The target is tRNA (guanine-N1)-methyltransferase from Rhodococcus.

Target sequence: MDIPPLHEDLPTVRAWVQESTVWTARRGGRLVGAVRGTADGTAWQIGRLMVAPDLAGNGLGRRLLQHVEQNAPEHTTSFELFTGSKSVRNIRLYTRAGYSQLPPDPSHIPGVVYLSKPNAINSD

Starting nanobody binder, numbered sequentially along the chain: QVQLVETGGGLVQPGGSLRLSCTASGFIVDDFSMNWVRQAPGKGLEWLSLILDGDDGTSYADSVKGRFTISRDNAKNTLYLQMNSLQPDDTAVYFCARLIPPRSLDLNSAKMHWGQGTQVTVSS

The two are predicted to dock like this:
Amino acid sequence: MDIPPLHEDLPTVRAWVQESTVWTARRGGRLVGAVRGTADGTAWQIGRLMVAPDLAGNGLGRRLLQHVEQNAPEHTTSFELFTGSKSVRNIRLYTRAGYSQLPPDPSHIPGVVYLSKPNAINSD
Amino acid sequence: QVQLVETGGGLVQPGGSLRLSCTASGFIVDDFSMNWVRQAPGKGLEWLSLILDGDDGTSYADSVKGRFTISRDNAKNTLYLQMNSLQPDDTAVYFCARLIPPRSLDLNSAKMHWGQGTQVTVSS
Repeated sequence: MDIPPLHEDLPTVRAWVQESTVWTARRGGRLVGAVRGTADGTAWQIGRLMVAPDLAGNGLGRRLLQHVEQNAPEHTTSFELFTGSKSVRNIRLYTRAGYSQLPPDPSHIPGVVYLSKPNAINSD
Repeated sequence: QVQLVETGGGLVQPGGSLRLSCTASGFIVDDFSMNWVRQAPGKGLEWLSLILDGDDGTSYADSVKGRFTISRDNAKNTLYLQMNSLQPDDTAVYFCARLIPPRSLDLNSAKMHWGQGTQVTVSS
């Protein structure tokens, strides 16, 4: 069943962990989702995007991604992330969210896909 | 405060094995991409391996692929590097590193949190 009647509020942020903020989603105390944002110059580095397997496909991943983007520092010009090249579901989620894969580069970690999206507010 | 402590280095004969450990404090290892890098005498930093945040992917440099295995124990907040078939060219100080998500493996420009390192010496 991939259409749960659940409304989940993202809980209050875990305490600021040096340079990074992690948001979590819980359902009855159970951790069902997470996402991390990390400031790096004018880039907002996104990682740790996790959705519990029993909730896959119900929109929680998209909501977490939107949440972390909305909480980027004011001067953010790009959202940036990477994932395993075999992580087809994650890559699809990111491309549907407007991320583009970076072209191949010899300096990239093998087996990792790098993705980027300009922040429409500050994409100069 | 973020701290990384590497242990498990030592002197081994060619063909031998070691397992390195990296215990983290001040952050949750599973929330970040974690790496092993090394520095041989008189040389620059060499990236060896990555384990992606939130599971589901590892990557290795060609020089260690098939001989080294990166892993993580989230209950102990600890990263491991199992090193097999060690050769004299593997002699180096080994560091675990939390990389703030890199667009490239140019370690000189990457923001990293490092441990103190552990010496591995492969000699007959």

Every effect reported here comes from a computed assessment of a predicted structure, and neither structures nor outcomes are measured.

Trial 1, L52S+D106S+K111R, ranks far worse than the starting design, which remains the baseline. Before the change, binder L52 in CDR2 rests against target F82, K111 in CDR3 forms a salt bridge with target D40, and D106 has no steady partner. The variant cannot be placed reliably on the target. Loss of the nonpolar leucine is one plausible cause.

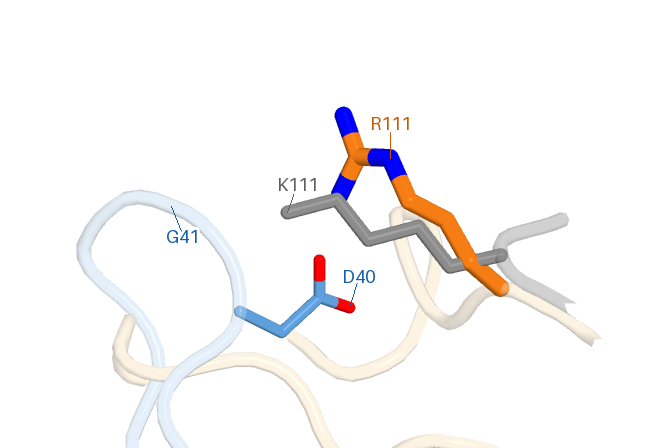
K111R near target D40 and G41, with the variant laid onto the earlier pose; the old side chain is gray, the new one orange and target residues blue. Each close-up shows one of several predicted models, with close polar atoms joined by dashes; only those that persist from model to model count as bonds in the text.

With F32W+L52N in trial 2, the modelled interface deteriorates sharply. Binder F32 in CDR1 normally lies against target S20 and R36, where tryptophan needs more room, while asparagine at 52 offers a polar amide to the ring of target F82. No dependable pose emerges, and either change could be responsible.

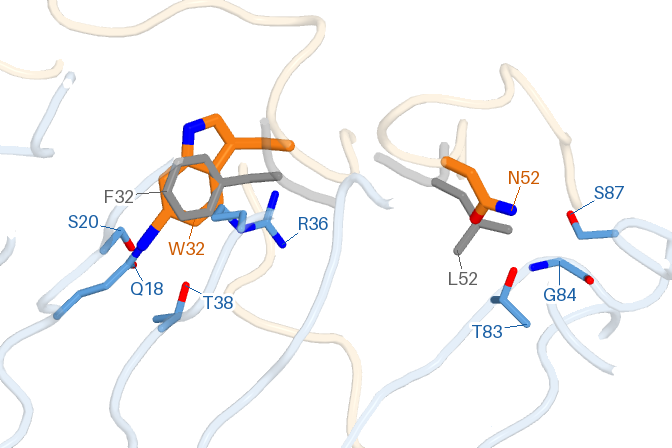
F32W+L52N with target S20, R36, T83 and G84.

Trial 3 tests D31E+L105H, which is predicted to bind far worse. In the baseline, binder D31 in CDR1 touches target V22, pairs with target R48 and hydrogen-bonds through its backbone to target R36. Binder L105 in CDR3 meets target I109 and shares a backbone hydrogen bond with target S107. Glutamate moves the charge outward and histidine adds polarity, but the pose is too uncertain to show which matters.

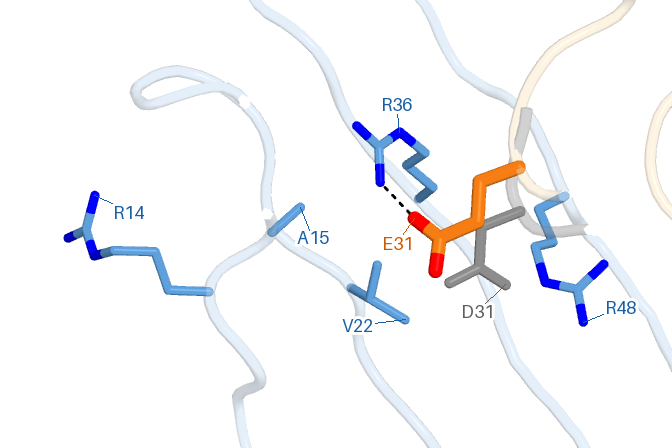
D31E beside target V22, R36 and R48.

In trial 4, L99I+P101G scores above the baseline and is carried forward. Neither side chain at binder position 99 holds a steady contact. Glycine gives up proline's packing against target F82, as does binder S33, but binder R103 gains that ring and a backbone hydrogen bond to target Y114. A more flexible CDR3 may settle more easily, although the two changes are not separated.

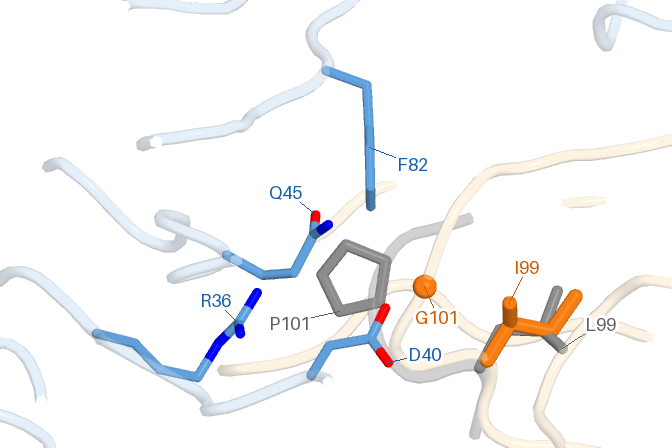
L99I+P101G near target D40, Q45 and F82.

D31E+L105Y, in trial 5, is predicted to weaken binding greatly. Binder D31 now pairs with both R14 and R48 of the target, and L105 lies along target S107, H108 and I109. The variant has no reliable pose. Both trials containing D31E fare badly, hinting that the acid's length matters, but both also put a ring at 105.

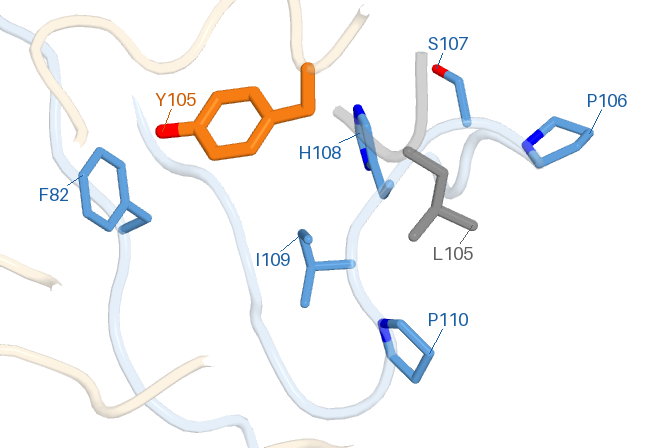
L105Y laid onto the earlier pose, near target S107, H108 and I109.

Trial 6 introduces S59T+D106S, and the modelled interface improves, so both changes stay. Threonine in CDR2 keeps serine's hydrogen bond to the backbone of target P110. Binder S106 grazes target S107, I109 and Y114, where shedding a charge may help. As the pose shifts, binder S33 and I99 reach target F82 and P102 reaches target E80, while R103 loses its recent gains and D56 stops packing against target T83.

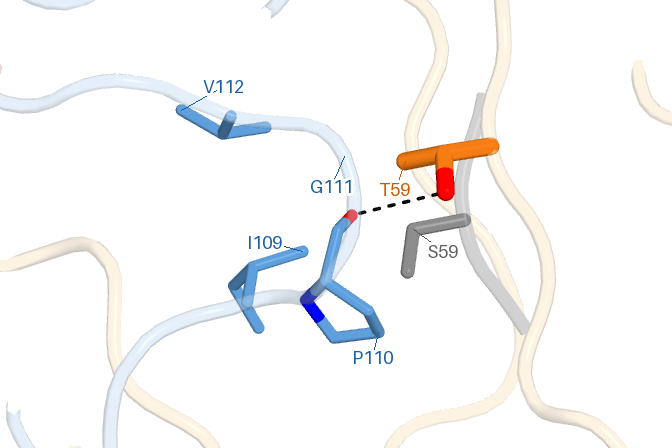
S59T beside target I109, P110 and G111.

In trial 7, L52S+T59S scores far below the baseline. The variant finds no trustworthy placement. Since serine at binder position 59 bonds to target P110 in earlier designs, suspicion falls mainly on L52S, which withdraws a hydrophobic partner from target F82.

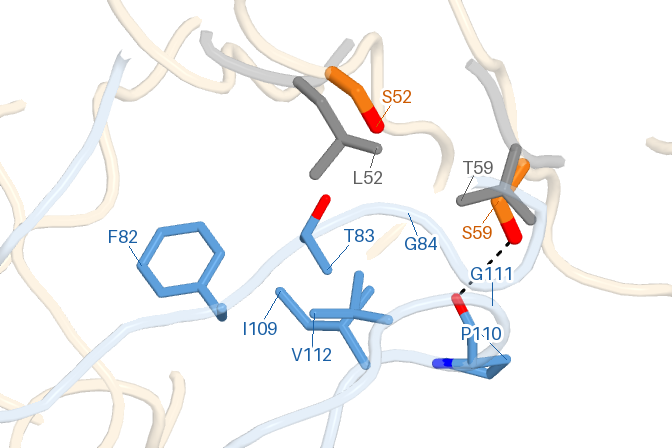
L52S+T59S with target F82, T83 and P110.

Trial 8, L52N+G101F, ranks far worse. Binder N52 loses target F82 and only brushes target G84. Phenylalanine at 101 presses against target Q45 and E80, but in the shifted pose binder P102 leaves target E80, and D30 and D31 lose bonds to target R48 and R14, respectively. The added packing apparently fails to repay these losses.

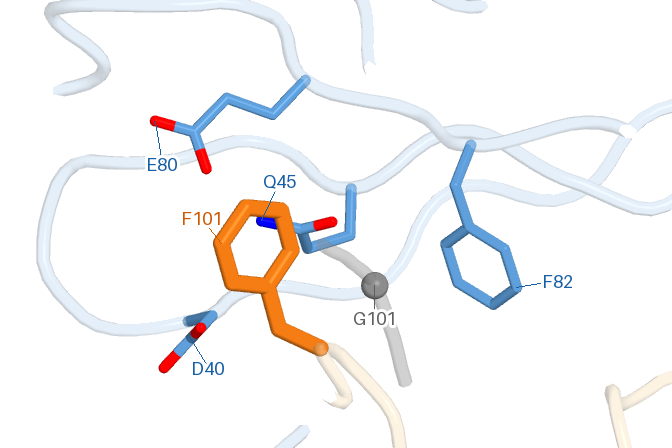
G101F among target Q45, E80 and F82.

P102Y+L107H, in trial 9, is predicted to bind better and becomes the baseline. Tyrosine in CDR3 retains proline's contacts with target E80, L81, F82 and Y114 and extends to target L102. Histidine gives up leucine's hold on target S107 and I109, and binder K111 loses its salt bridge. The broad aromatic ring is thus the likelier source of the gain, though it is not tested alone.

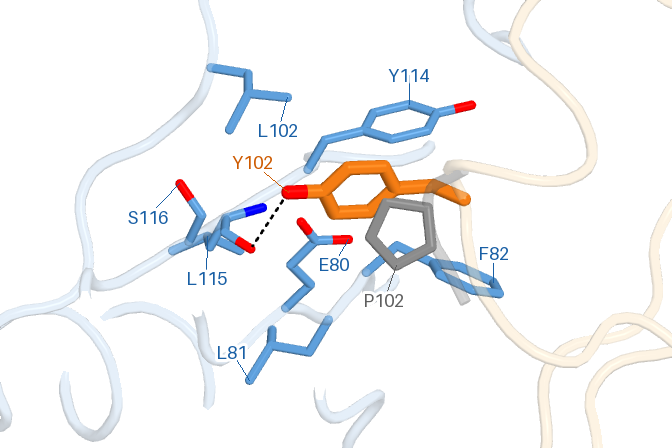
P102Y with target E80, L81, F82, L102 and Y114.

Trial 10 brings L52I+G57S+K111R, which is predicted to strengthen binding, and all three are kept. Isoleucine stays on target F82 and adds target T83, while S57 lightly meets target G84 and S87. Arginine restores the salt bridge to target D40 and lies against target W16, a pairing that suits its flat, charged group. The pose shifts: binder D55 bonds to target S87, D53 reaches target G47 and I100 reaches target D40, while D30 and D56 lose hydrogen bonds.

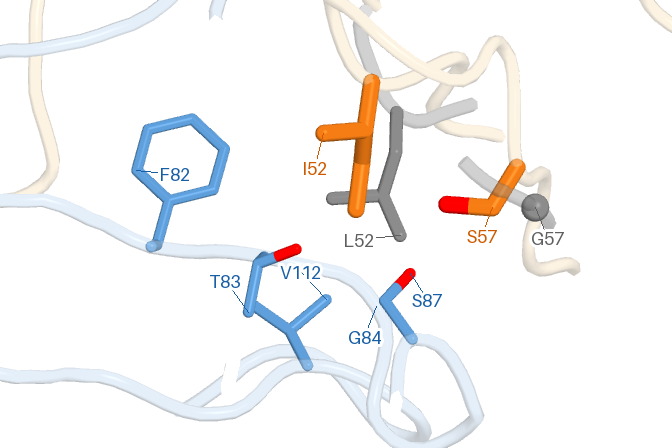
L52I+G57S near target F82, T83, G84 and S87.

In trial 11, L105K+A110P ranks about level with the baseline and is not adopted. Lysine trades leucine's packing against target F82, I109 and Y114 for a hydrogen bond to target T77. In the altered pose, binder P110 covers target Y114 and R103 pairs with target D40, but I52 leaves target F82 and T59 loses its hydrogen bond. Gains and losses seem to cancel.

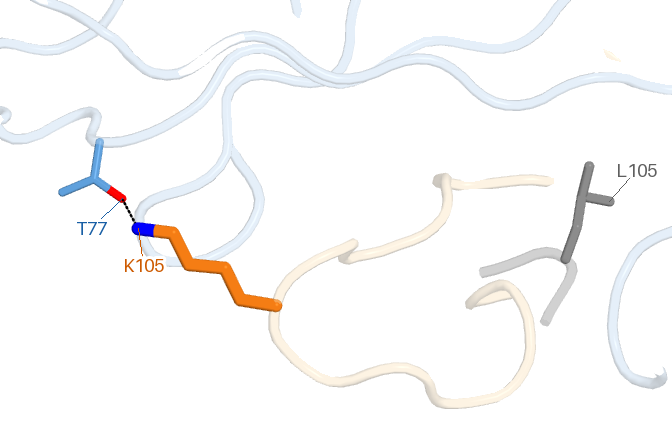
L105K and target T77, with the old binder laid onto the new pose.

With L105I+R111K in trial 12, the modelled interface deteriorates. Isoleucine keeps target I109 but loses target F82 and Y114. Lysine preserves the salt bridge to target D40 without touching target W16. Both changes are chemically conservative, yet each gives up contact with an aromatic surface.

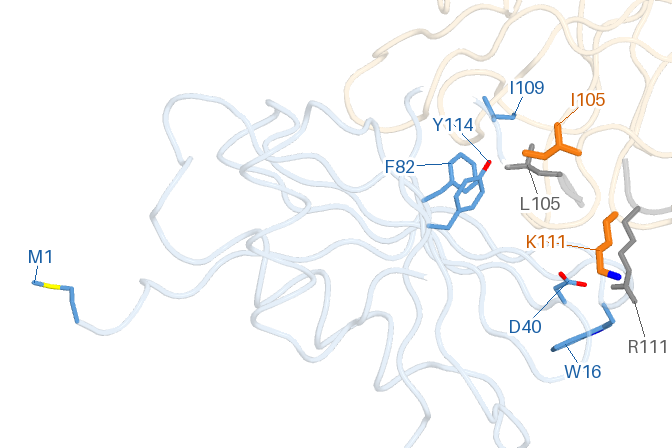
L105I+R111K with target W16, D40, F82, I109 and Y114.

Trial 13, F32Y+R103S+N108R, is predicted to bind far worse. Tyrosine remains against target R36 and hydrogen-bonds to target S20. However, S103 loses the salt bridge to target E80, R108 loses asparagine's contact with target P4, and binder L105 slips off target F82 and Y114. The damage appears to lie mostly in CDR3.

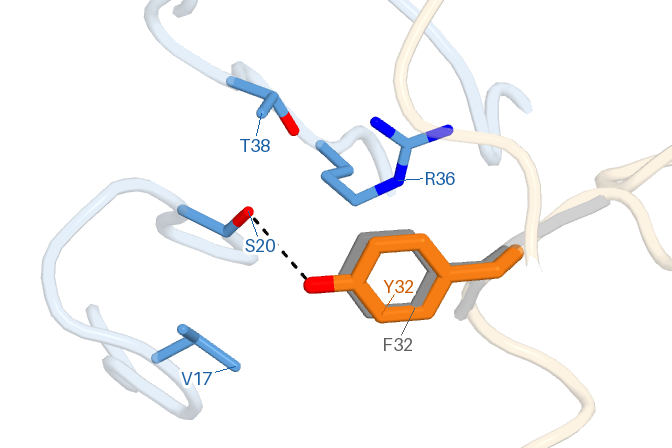
F32Y beside target S20, R36 and T38.

I52L+L105I, in trial 14, scores below the baseline. Leucine at 52 keeps target F82 but loses target T83, while isoleucine at 105 this time retains all of leucine's partners. The pose shifts, costing binder I100 its packing against target T38 and R103 its packing against target E80. Side-chain branching may matter even when the neighbours stay much the same.

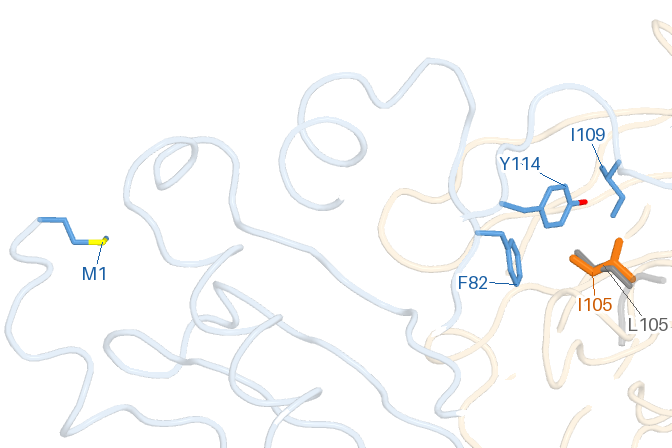
L105I near target F82, I109 and Y114.

Trial 15 applies Y102D+R103S+M112L, and the modelled interface deteriorates severely. Aspartate abandons nearly all of tyrosine's packing and may be repelled by target E80. Binder S103 moves onto target F82, I109 and Y114 but cannot replace arginine's salt bridge, and binder I99 and L105 both leave target F82. Leucine at 112 loses only faint contacts with target I3 and V13.

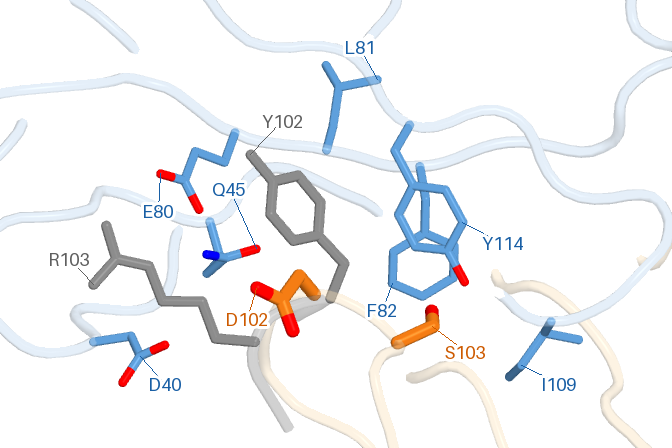
Y102D+R103S among target E80, F82, I109 and Y114.

In trial 16, N35V+G101F ranks far worse. Binder position 35 has no steady target contact either way, so contacts cannot reveal its role. Phenylalanine meets target Q45, but the pose shifts and binder Y102 loses target L102 and Y114. As in trial 8, bulk at 101 seems to dislodge the next residue.

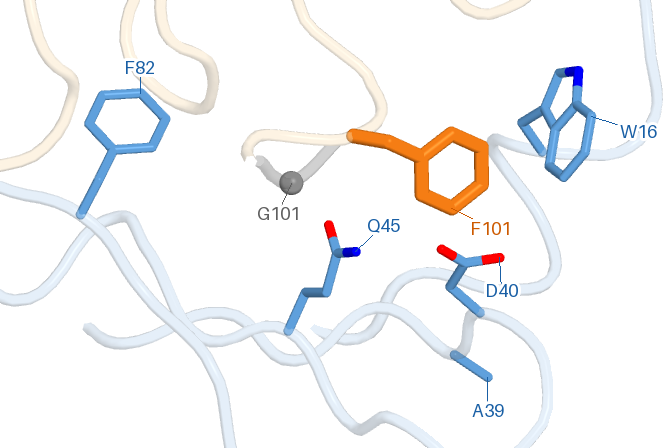
G101F near target D40, Q45 and F82.

Trial 17, D31I+N108F, is predicted to weaken binding. Isoleucine still lies against target V22 and R48 and keeps the backbone hydrogen bond to target R36, but it cannot form the salt bridge. Binder F108 loses target P4, and in the shifted pose I52 leaves target F82. The missing charge is a plausible contributor, though it is not isolated.

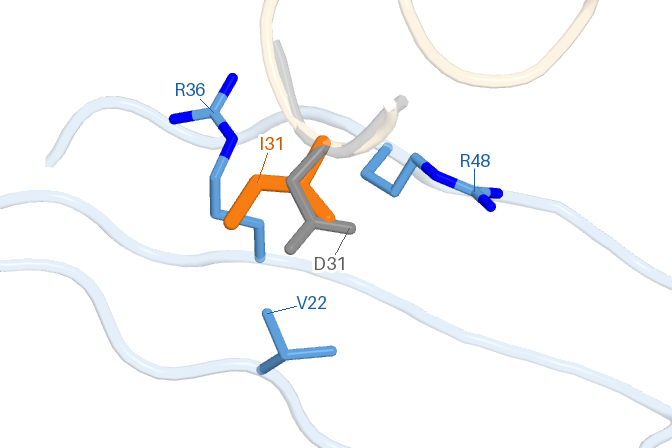
D31I beside target V22, R36 and R48.

The best design is the baseline from trial 10, carrying L52I+G57S+S59T+L99I+P101G+P102Y+D106S+L107H+K111R. It ranks far better than the start, and its interface is predicted with confidence.

Final sequence: QVQLVETGGGLVQPGGSLRLSCTASGFIVDDFSMNWVRQAPGKGLEWLSLIIDGDDSTTYADSVKGRFTISRDNAKNTLYLQMNSLQPDDTAVYFCARIIGYRSLSHNSARMHWGQGTQVTVSS

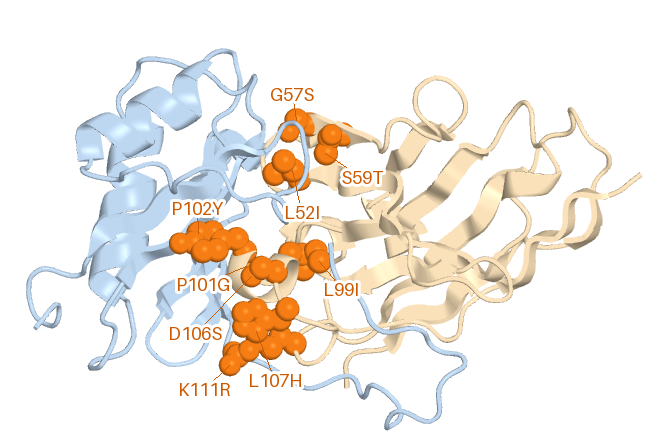
The final complex, with the target pale blue, the binder pale orange and side chains that differ from the start as orange spheres.

The predictions favor a binder that surrounds target F82 and its neighbours with nonpolar surface: isoleucine at binder positions 52 and 99, an aromatic ring at 102 and leucine at 105. Around this patch they favor complementary charges, with binder D30, D31 and D53 facing target R48 and R36, arginine at 103 facing target E80, and arginine at 111 spanning target D40 and W16. Binder F32 rests against target S20 and R36, W47 and L50 cover target I109, and a hydroxyl at 59 bonds to the backbone of target P110. Glycine suits binder position 101.

Because the changes come in groups, these individual preferences remain inferences. With that caution, the predictions disfavor small polar residues at binder position 52, a bulky ring at 101, an acid at 102, serine at 103 and replacement of the aspartate at 31. At 105, variants with histidine, tyrosine or isoleucine all rank lower, while lysine draws level only alongside A110P in a different pose.